The target is a bacterial HIT domain-containing protein.

Target sequence: MPSVYTRIINGELPGRIVYSDEDTVALLTIAPIRPGHTLVVPRVEIDRWIDLPDDVQSALWLAAAKVGRAIDKAFQPRRVAVIVGGLEVPHTHVHLVPIDNEKQITFAAADHDPDPAALDEAAERIRAALS

Starting nanobody, numbered sequentially along the chain: QVQLQESGGGLVQAGGSLRLSCAASGRISSFINVGWYRQAPGKERELVATIFKKGYTNYADSVRGRFTIARDNAKNTVYLQMNSLNPEDTAVYYCNAQGLPDAPKPTVQYWGQGTQVTVSS

In silico complex, binder last:
């Protein structure tokens, strides 16, 4: 079965896509740890990031860096943290989280009932920083 | 405008094999991926197999090990080799191609008309 990320990428499910190239898509999470929390996802559906072929690896991390710089510009955090866990969705996804302290690097801090308008605004800010 | 034309469907006995073809009017190597979806009566359309520009493939769990997707860029055609067929594989099979969008939005999708595959017991 296609992952939830593949379904969003294909337009079968709603999502806030902020970046797209031949190999990689970035979209906002619906459970942000912080405003601007973004997922960078390879189009090829492979479970573990360490199993990605080298050219997919390169494309993924270069796209993550590009999106990370846009998040940095848009939200001006002290850092853009990178988290890769991936136990719940068997499709590699790189979490980019704008943080101001290390205690924010935890999924326990995720907001599971975010304001949709705040997500829309965050997406627009990231898209604007990428253009 | 991209047009996709499926062929190779038909009636086959369980345990048998069938090979589907999808001919494209556009250059098939220019798409992000090309693949096959299927829809059985009363069910939602589901992914069967895809092949990406760089040659990587994804398969639905239900067909892994039995179906093989292949692309022939020179013939501008994508194939689905279907082995060890069972009645649950009965469906209309659709060719699908995905192009890169010009903005951060879902992939541009092109669909064929479908070809019926019926697997009898």
């Amino acid at each position: 079965m296609p992952s939830v990320y593949t379904r969003i990428i294909n337009g079968e499910l709603p999502g806030r896509i902020v970046y797209s190239d031949e190999d990689t898509v970035a979209l906002l999470t619906i459970a942000p740890i912080r405003p601007g929390h973004t997922l960078v996802v390879p189009r090829v559906e492979i479970d573990r990031w360490i199993d990605l072929p080298d050219d997919v690896q390169s494309a993924l991390w270069l796209a993550a860096a590009k999106v990370g710089r846009a998040i940095d510009k848009a939200f001006q955090p002290r850092r853009v943290a990178v988290i890769v866990g991936g136990l719940e969705v068997p499709h590699t996804h790189v979490h980019l989280v704008p943080i101001d302290n290390e205690k924010q690097i935890t999924f326990a801090a995720a907001d599971h009932d975010p304001d949709p308008a705040a997500l829309d605004e965050a997406a627009e800010r990231i898209r604007a920083a990428l253009s | 405008q991209v047009q996709l034309q499926e062929s190779g469907g038909g009636l086959v006995q369980a345990g048998g094999s069938l090979r589907l073809s999808c001919a494209a009017s556009g250059r098939i190597s220019s798409f992000i991926n090309v693949g096959w979806y299927r829809q059985a009566p009363g069910k939602e359309r589901e992914l069967v197999a895809t092949i990406f520009k760089k040659g990587y493939t994804n398969y639905a769990d239900s067909v892994r090990g039995r179906f093989t997707i292949a692309r022939d860029n020179a013939k501008n055609t994508v194939y689905l080799q279907m082995n060890s067929l069972n009645p649950e594989d009965t469906a209309v099979y659709y060719c699908n191609a995905q192009g890169l969008p010009d903005a951060p939005k879902p992939t541009v999708q092109y669909w064929g008309q479908g070809t019926q595959v019926t697997v009898s017991s």

All structures here, and the direction of every change in binding, are computational predictions that have not been checked by measurement.

## Variant 1: I32G

I32G removes the CDR1 side chain that rests against target R43. The mutation is computed to be strongly unfavorable, and the starting design remains the incumbent. The variant cannot be placed reliably on the target, so its contacts are unknown. Glycine probably gives up the packing against the arginine and may also loosen the loop.

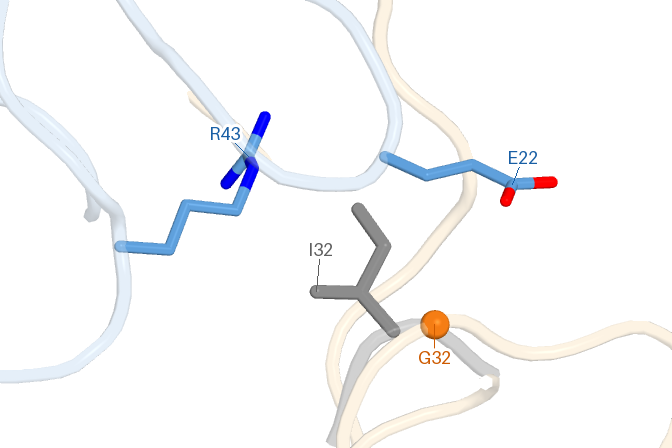
I32G beside target E22 and R43, with the old side chain gray, the new one orange and target residues blue. Throughout, dashed lines are the polar contacts of just the one model drawn; the text follows the consensus of the predictions, so the two can differ.

## Variant 2: Y56D

Y56D replaces a CDR2 tyrosine that lies against target V44, P53, D55 and V56 and hydrogen bonds to D55. The modelled interaction gets much weaker, and no dependable binding geometry emerges. Aspartate cannot cover this largely nonpolar patch as a ring does, and its charge is likely repelled by target D55.

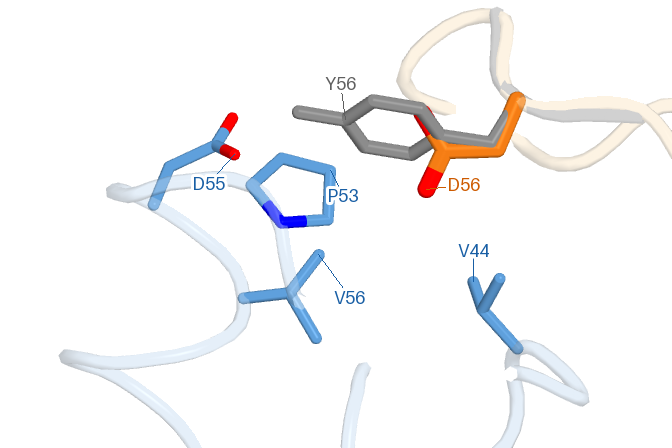
Y56D superimposed on the earlier design's pose, with target V44, P53, D55 and V56.

## Variant 3: I32Y

I32Y puts an aromatic ring in place of the isoleucine that contacts target R43. This is computed to be highly unfavorable. The position of the binder becomes uncertain, leaving no contacts to interpret. Tyrosine often stacks well with arginine, but here there may be too little room for it.

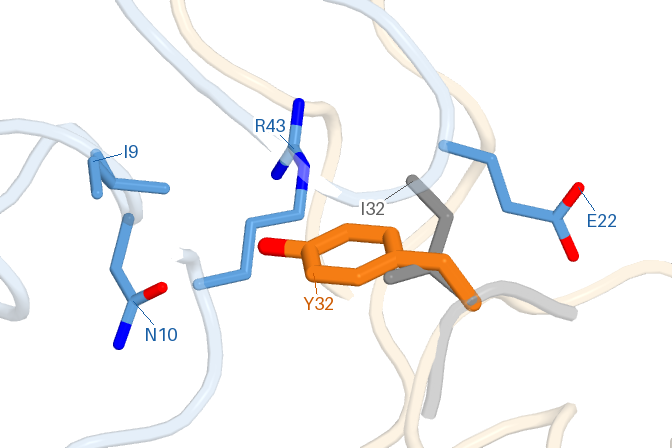
I32Y with target I9, N10, E22 and R43.

## Variant 4: I32L

I32L keeps the size of the side chain next to target R43 but moves its branch point. The modelled interaction is essentially unchanged, so isoleucine stays. Leucine holds the contact with target R43 and also reaches E22. Compared with glycine and tyrosine, a medium-sized aliphatic group seems to suit this space.

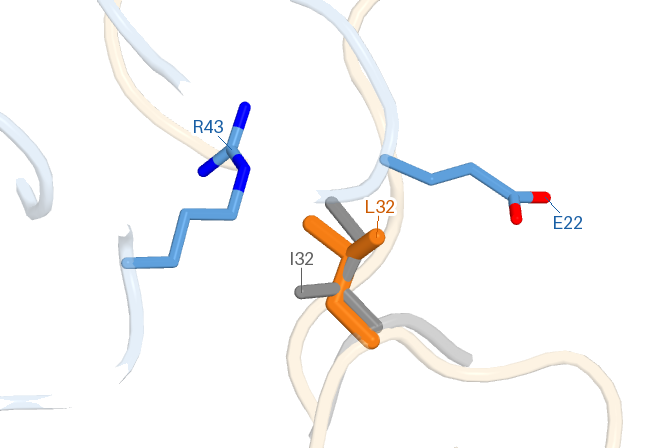
I32L between target E22 and R43.

## Variant 5: K105Y

In CDR3, K105Y replaces a lysine that only grazes target I17 and S20. The modelled interaction gets weaker. Tyrosine engages those residues no more closely, while the neighboring binder P104 loses contact with target Y19. The ring may disturb the seating of the loop without gaining any packing of its own.

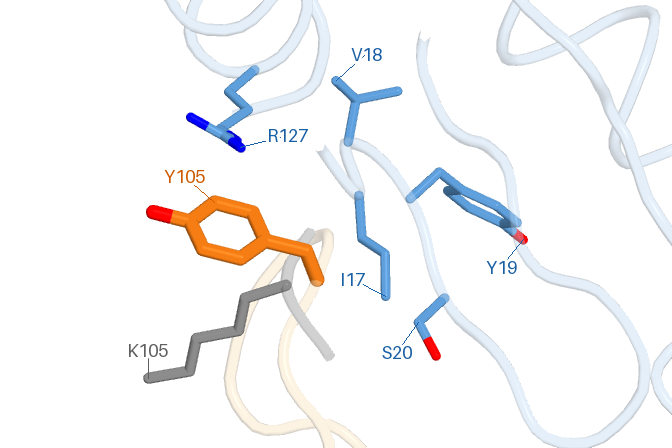
K105Y near target I17, S20 and R127, with the old binder superimposed on the new pose.

## Variant 6: P104Y

P104Y changes the CDR3 proline that sits against target I17, V18, Y19 and R127. The computed effect is neutral, and the incumbent stands. Tyrosine retains only target V18 and R127. Binder I32 and Q109 gain packing with target E22 and N10, respectively, but binder L47, Q98 and L100 lose their links to target P2, N10 and E22. These gains and losses plausibly cancel.

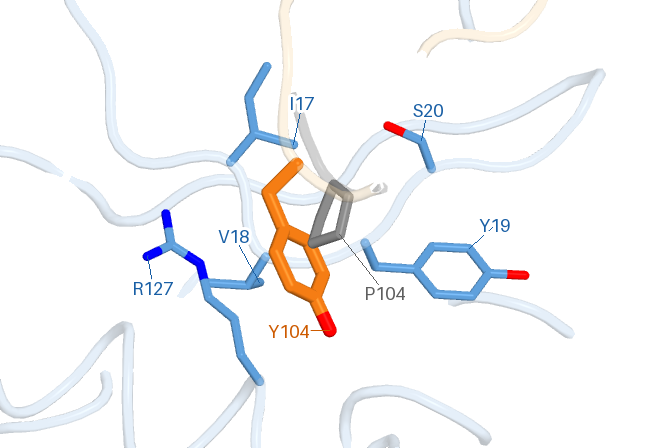
P104Y with target I17, V18, Y19, S20 and R127.

## Variant 7: F52W

F52W enlarges the CDR2 ring that covers target R43 and V44. Predicted binding stays about level, and phenylalanine is retained. Tryptophan covers the same pair, so the extra ring appears to find nothing new. Binder L47 leaves target P2, and binder Q98 and Q109 lose their hydrogen bonds to target N10, with no evident net cost.

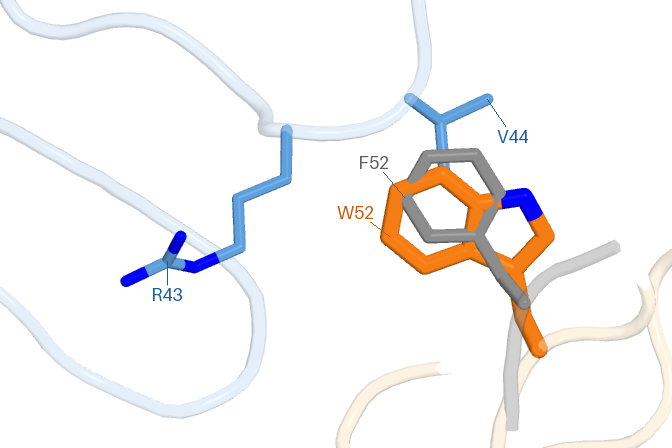
F52W against target R43 and V44.

## Variant 8: K54E

K54E reverses the charge of a CDR2 lysine that forms a salt bridge with target D23. The modelled interaction becomes far weaker, and the complex has no trustworthy arrangement. The likely cause is electrostatic: an attractive pair is lost, and a carboxylate is brought toward a surface already carrying target E22, D23 and D55.

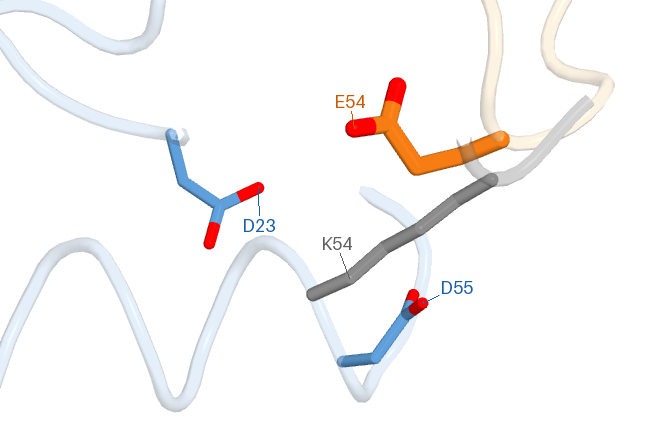
K54E near target D23 and D55.

## Variant 9: P104F

P104F substitutes phenylalanine for the proline contacting target I17, V18, Y19 and R127. The mutation is computed to be favorable, and this variant becomes the incumbent.

The ring lies against target V18 and R127, where a valine and an arginine can both suit an aromatic face. Elsewhere, binder I32 reaches target E22 and binder N58 reaches target V44. Binder Y56 moves its hydrogen bond from target D55 to D23 and leaves target P53, while binder L47 leaves target P2. Tyrosine had the same direct partners without a predicted gain, so its hydroxyl may carry a desolvation cost, though the contacts do not settle this.

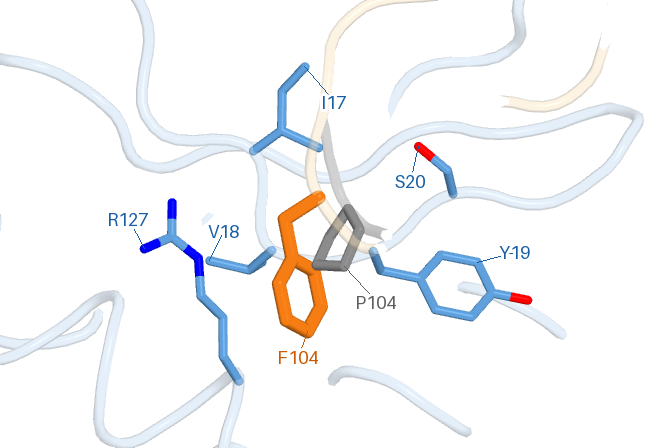
P104F with target I17, V18, Y19, S20 and R127.

## Variant 10: K54T

K54T exchanges the lysine paired with target D23 for a short, neutral residue. Relative to the new incumbent, this is computed to be unfavorable. Threonine only skims target D23 and D55, and the salt bridge is gone. Binder I32 loses target E22, and binder Y56 loses target D23 and V56 while picking up I46. Removing the charge costs less than reversing it did, which suggests that this acidic patch prefers a cation.

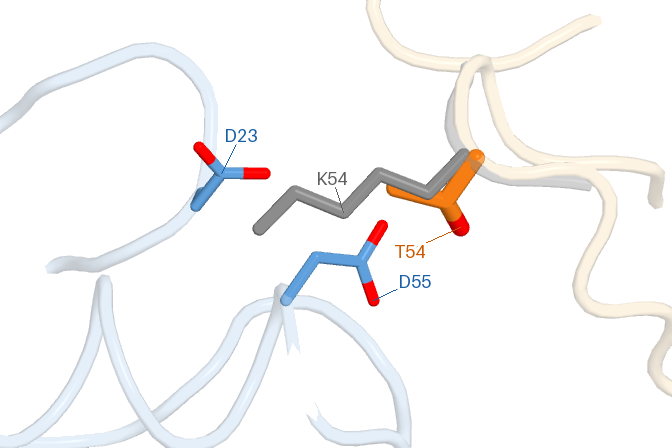
K54T near target D23 and D55, with the old binder superimposed on the new pose.

## Variant 11: Q109N

Q109N shortens by one methylene a CDR3 glutamine that leans on target N10. The modelled interaction holds steady, and the mutation is not kept. Asparagine hardly reaches that residue, but binder Q98 gains a hydrogen bond to it and binder T107 gains packing with target I9. These may compensate for the shorter side chain.

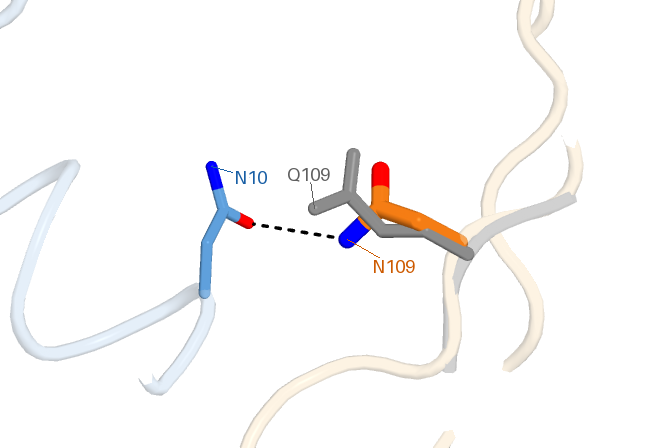
Q109N beside target N10.

## Variant 12: T107P

T107P replaces a CDR3 threonine that hydrogen bonds to target R43 and to the backbone of target I9, the latter partly through its own main chain. The modelled interaction gets stronger, and the incumbent now carries P104F/T107P.

Proline has neither a hydroxyl nor a backbone NH, and it loses those bonds, keeping only a glancing contact with target I9. Binder L47 meets target M1, and binder Y56 returns from target D23 to P53 and D55. Binder N58 and Q109 give up packing with target V44 and N10, respectively. The local contacts do not explain the gain. Proline may stiffen CDR3 in a shape that suits the complex.

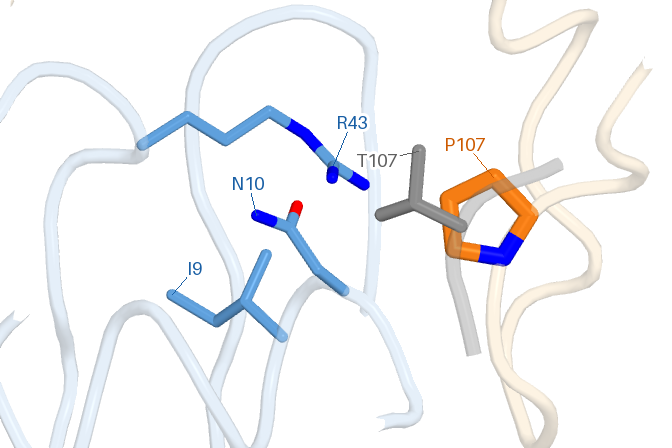
T107P with target I9, N10 and R43.

## Variant 13: A103K

A103K puts a long, charged side chain at a CDR3 position with no persistent target contact. It is computed to make little difference, and alanine remains. The lysine merely brushes target S20 and probably stays mostly in solvent, where its charge has no close partner.

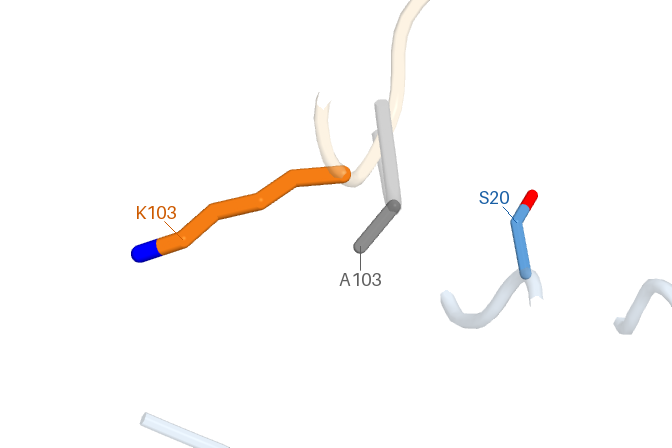
A103K beside target S20.

## Variant 14: I32V

I32V trims one carbon from the CDR1 isoleucine, which in the incumbent contacts both target E22 and R43. The modelled interaction weakens sharply. Valine scarcely reaches either residue, and binder L47 and N58 both lose target M1. Since leucine was tolerated earlier while glycine and tyrosine were not, the position seems to need enough length to span the gap without aromatic bulk.

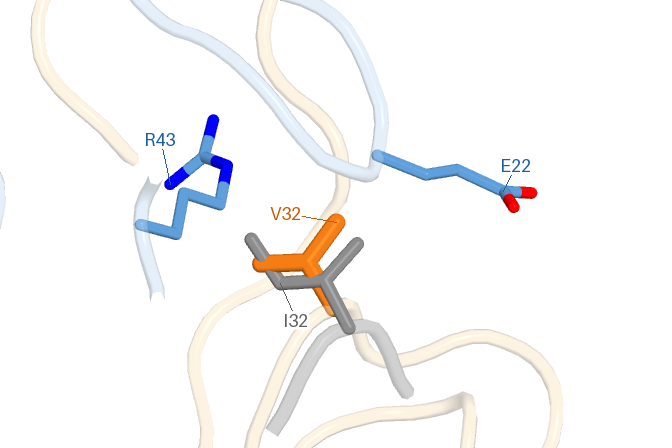
I32V with target E22 and R43.

## Variant 15: Q109N

Q109N is now made in the P104F/T107P background, where the glutamine hydrogen bonds to the backbone of target N10. Again the computed effect is neutral, and glutamine stays. Asparagine makes only a marginal contact, while binder Q98 trades its existing hydrogen bond with target N10 for one to that residue's backbone, plus some packing. The binder's two amides appear able to share this job.

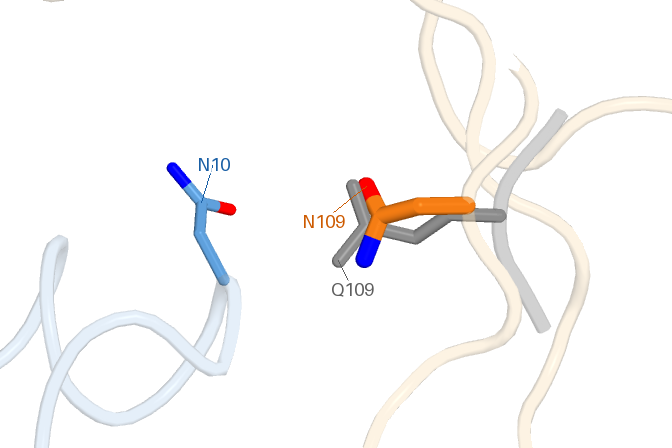
Q109N next to target N10.

## Variant 16: Q98M

Q98M swaps the CDR3 amide that hydrogen bonds to target N10 for a nonpolar side chain of similar length. The swap is computed to be unfavorable. Methionine rests against the asparagine without bonding to it, and binder L47 loses target M1. A polar partner probably suits this spot better, but the hydrogen bond alone is an incomplete explanation, since P104Y and F52W lost it without a net penalty.

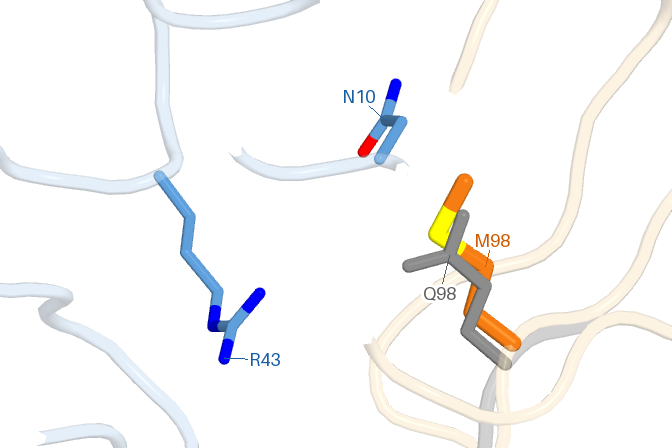
Q98M with target N10 and R43.

## Variant 17: P101S

P101S replaces a CDR3 proline that has only faint contact with target S20 and R43. The modelled interaction strengthens, and P101S joins the incumbent.

Serine itself makes no lasting contact. Instead, the backbone of binder A103 now hydrogen bonds to target S20, including a bond between the two main chains. Binder K54 adds packing with target D55, while binder Q98 loses its bond to target N10. Releasing the proline's constraint probably lets the loop settle against the target strand that carries S20.

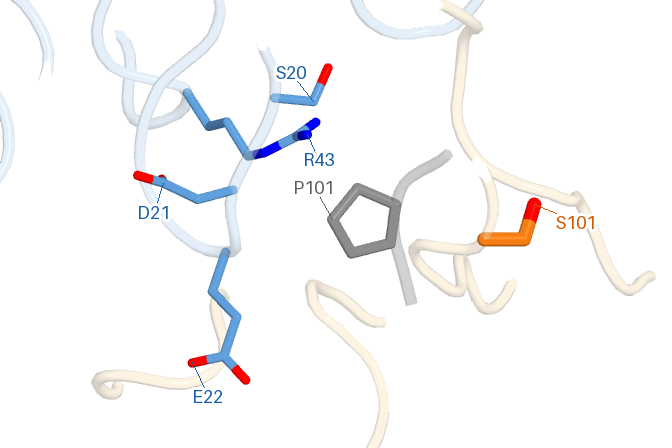
P101S with target S20, D21, E22 and R43.

## Variant 18: F104L

F104L replaces the CDR3 ring lying on target V18 and R127 with a smaller aliphatic group. This is computed to be unfavorable, so phenylalanine stays. Leucine keeps target R127 but loses V18. Binder A103 also loses part of its hydrogen bonding to target S20, and binder P106 comes away from target G11 and I17. The ring may therefore help seat this whole stretch of loop.

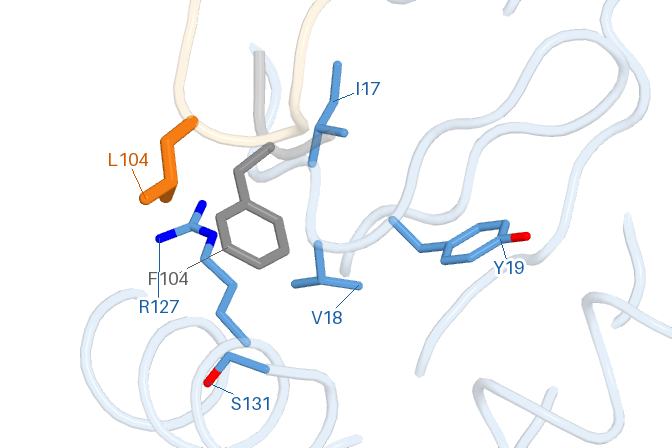
F104L with target I17, V18, Y19, R127 and S131.

## The final design and what the predictions favor

The best design is variant 17, which carries P101S/P104F/T107P, all in CDR3. Its modelled interaction is much stronger than that of the starting nanobody, and its interface is predicted with confidence.

Final sequence: QVQLQESGGGLVQAGGSLRLSCAASGRISSFINVGWYRQAPGKERELVATIFKKGYTNYADSVRGRFTIARDNAKNTVYLQMNSLNPEDTAVYYCNAQGLSDAFKPPVQYWGQGTQVTVSS

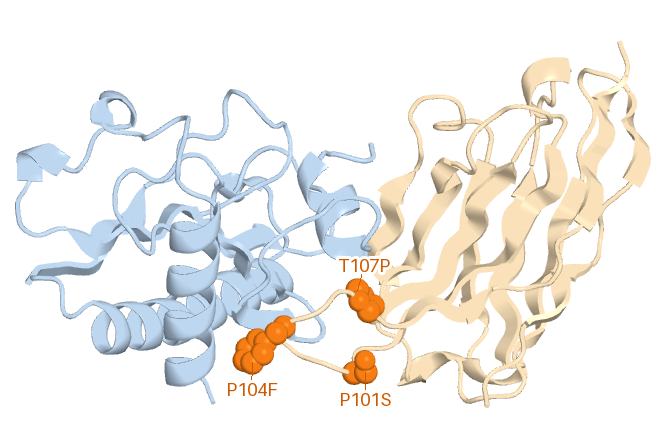
The final complex, with the target pale blue, the binder pale orange and the side chains that differ from the start as orange spheres.

In CDR1 and CDR2, the predictions favor the starting chemistry. Binder position 32 calls for isoleucine or leucine against target E22 and R43. Binder F52 covers target R43 and V44, with tryptophan tolerated, and binder Y56 covers target P53, D55 and V56. Binder K53 and K54 pair with target E22 and D23, although only position 54 was varied.

In CDR3, they favor phenylalanine at 104 against target V18 and R127, serine at 101 and proline at 107. Loop shape seems to matter here, with the backbone of binder A103 bonded to target S20 and binder P106 seated on target G11 and I17. Binder position 103 accepts alanine or lysine, and 109 accepts either amide.

The binder changes to avoid, by these predictions, are a smaller or aromatic residue at 32, loss or reversal of the positive charge at 54, aspartate at 56, methionine at 98, leucine in place of the ring at 104 and tyrosine at 105.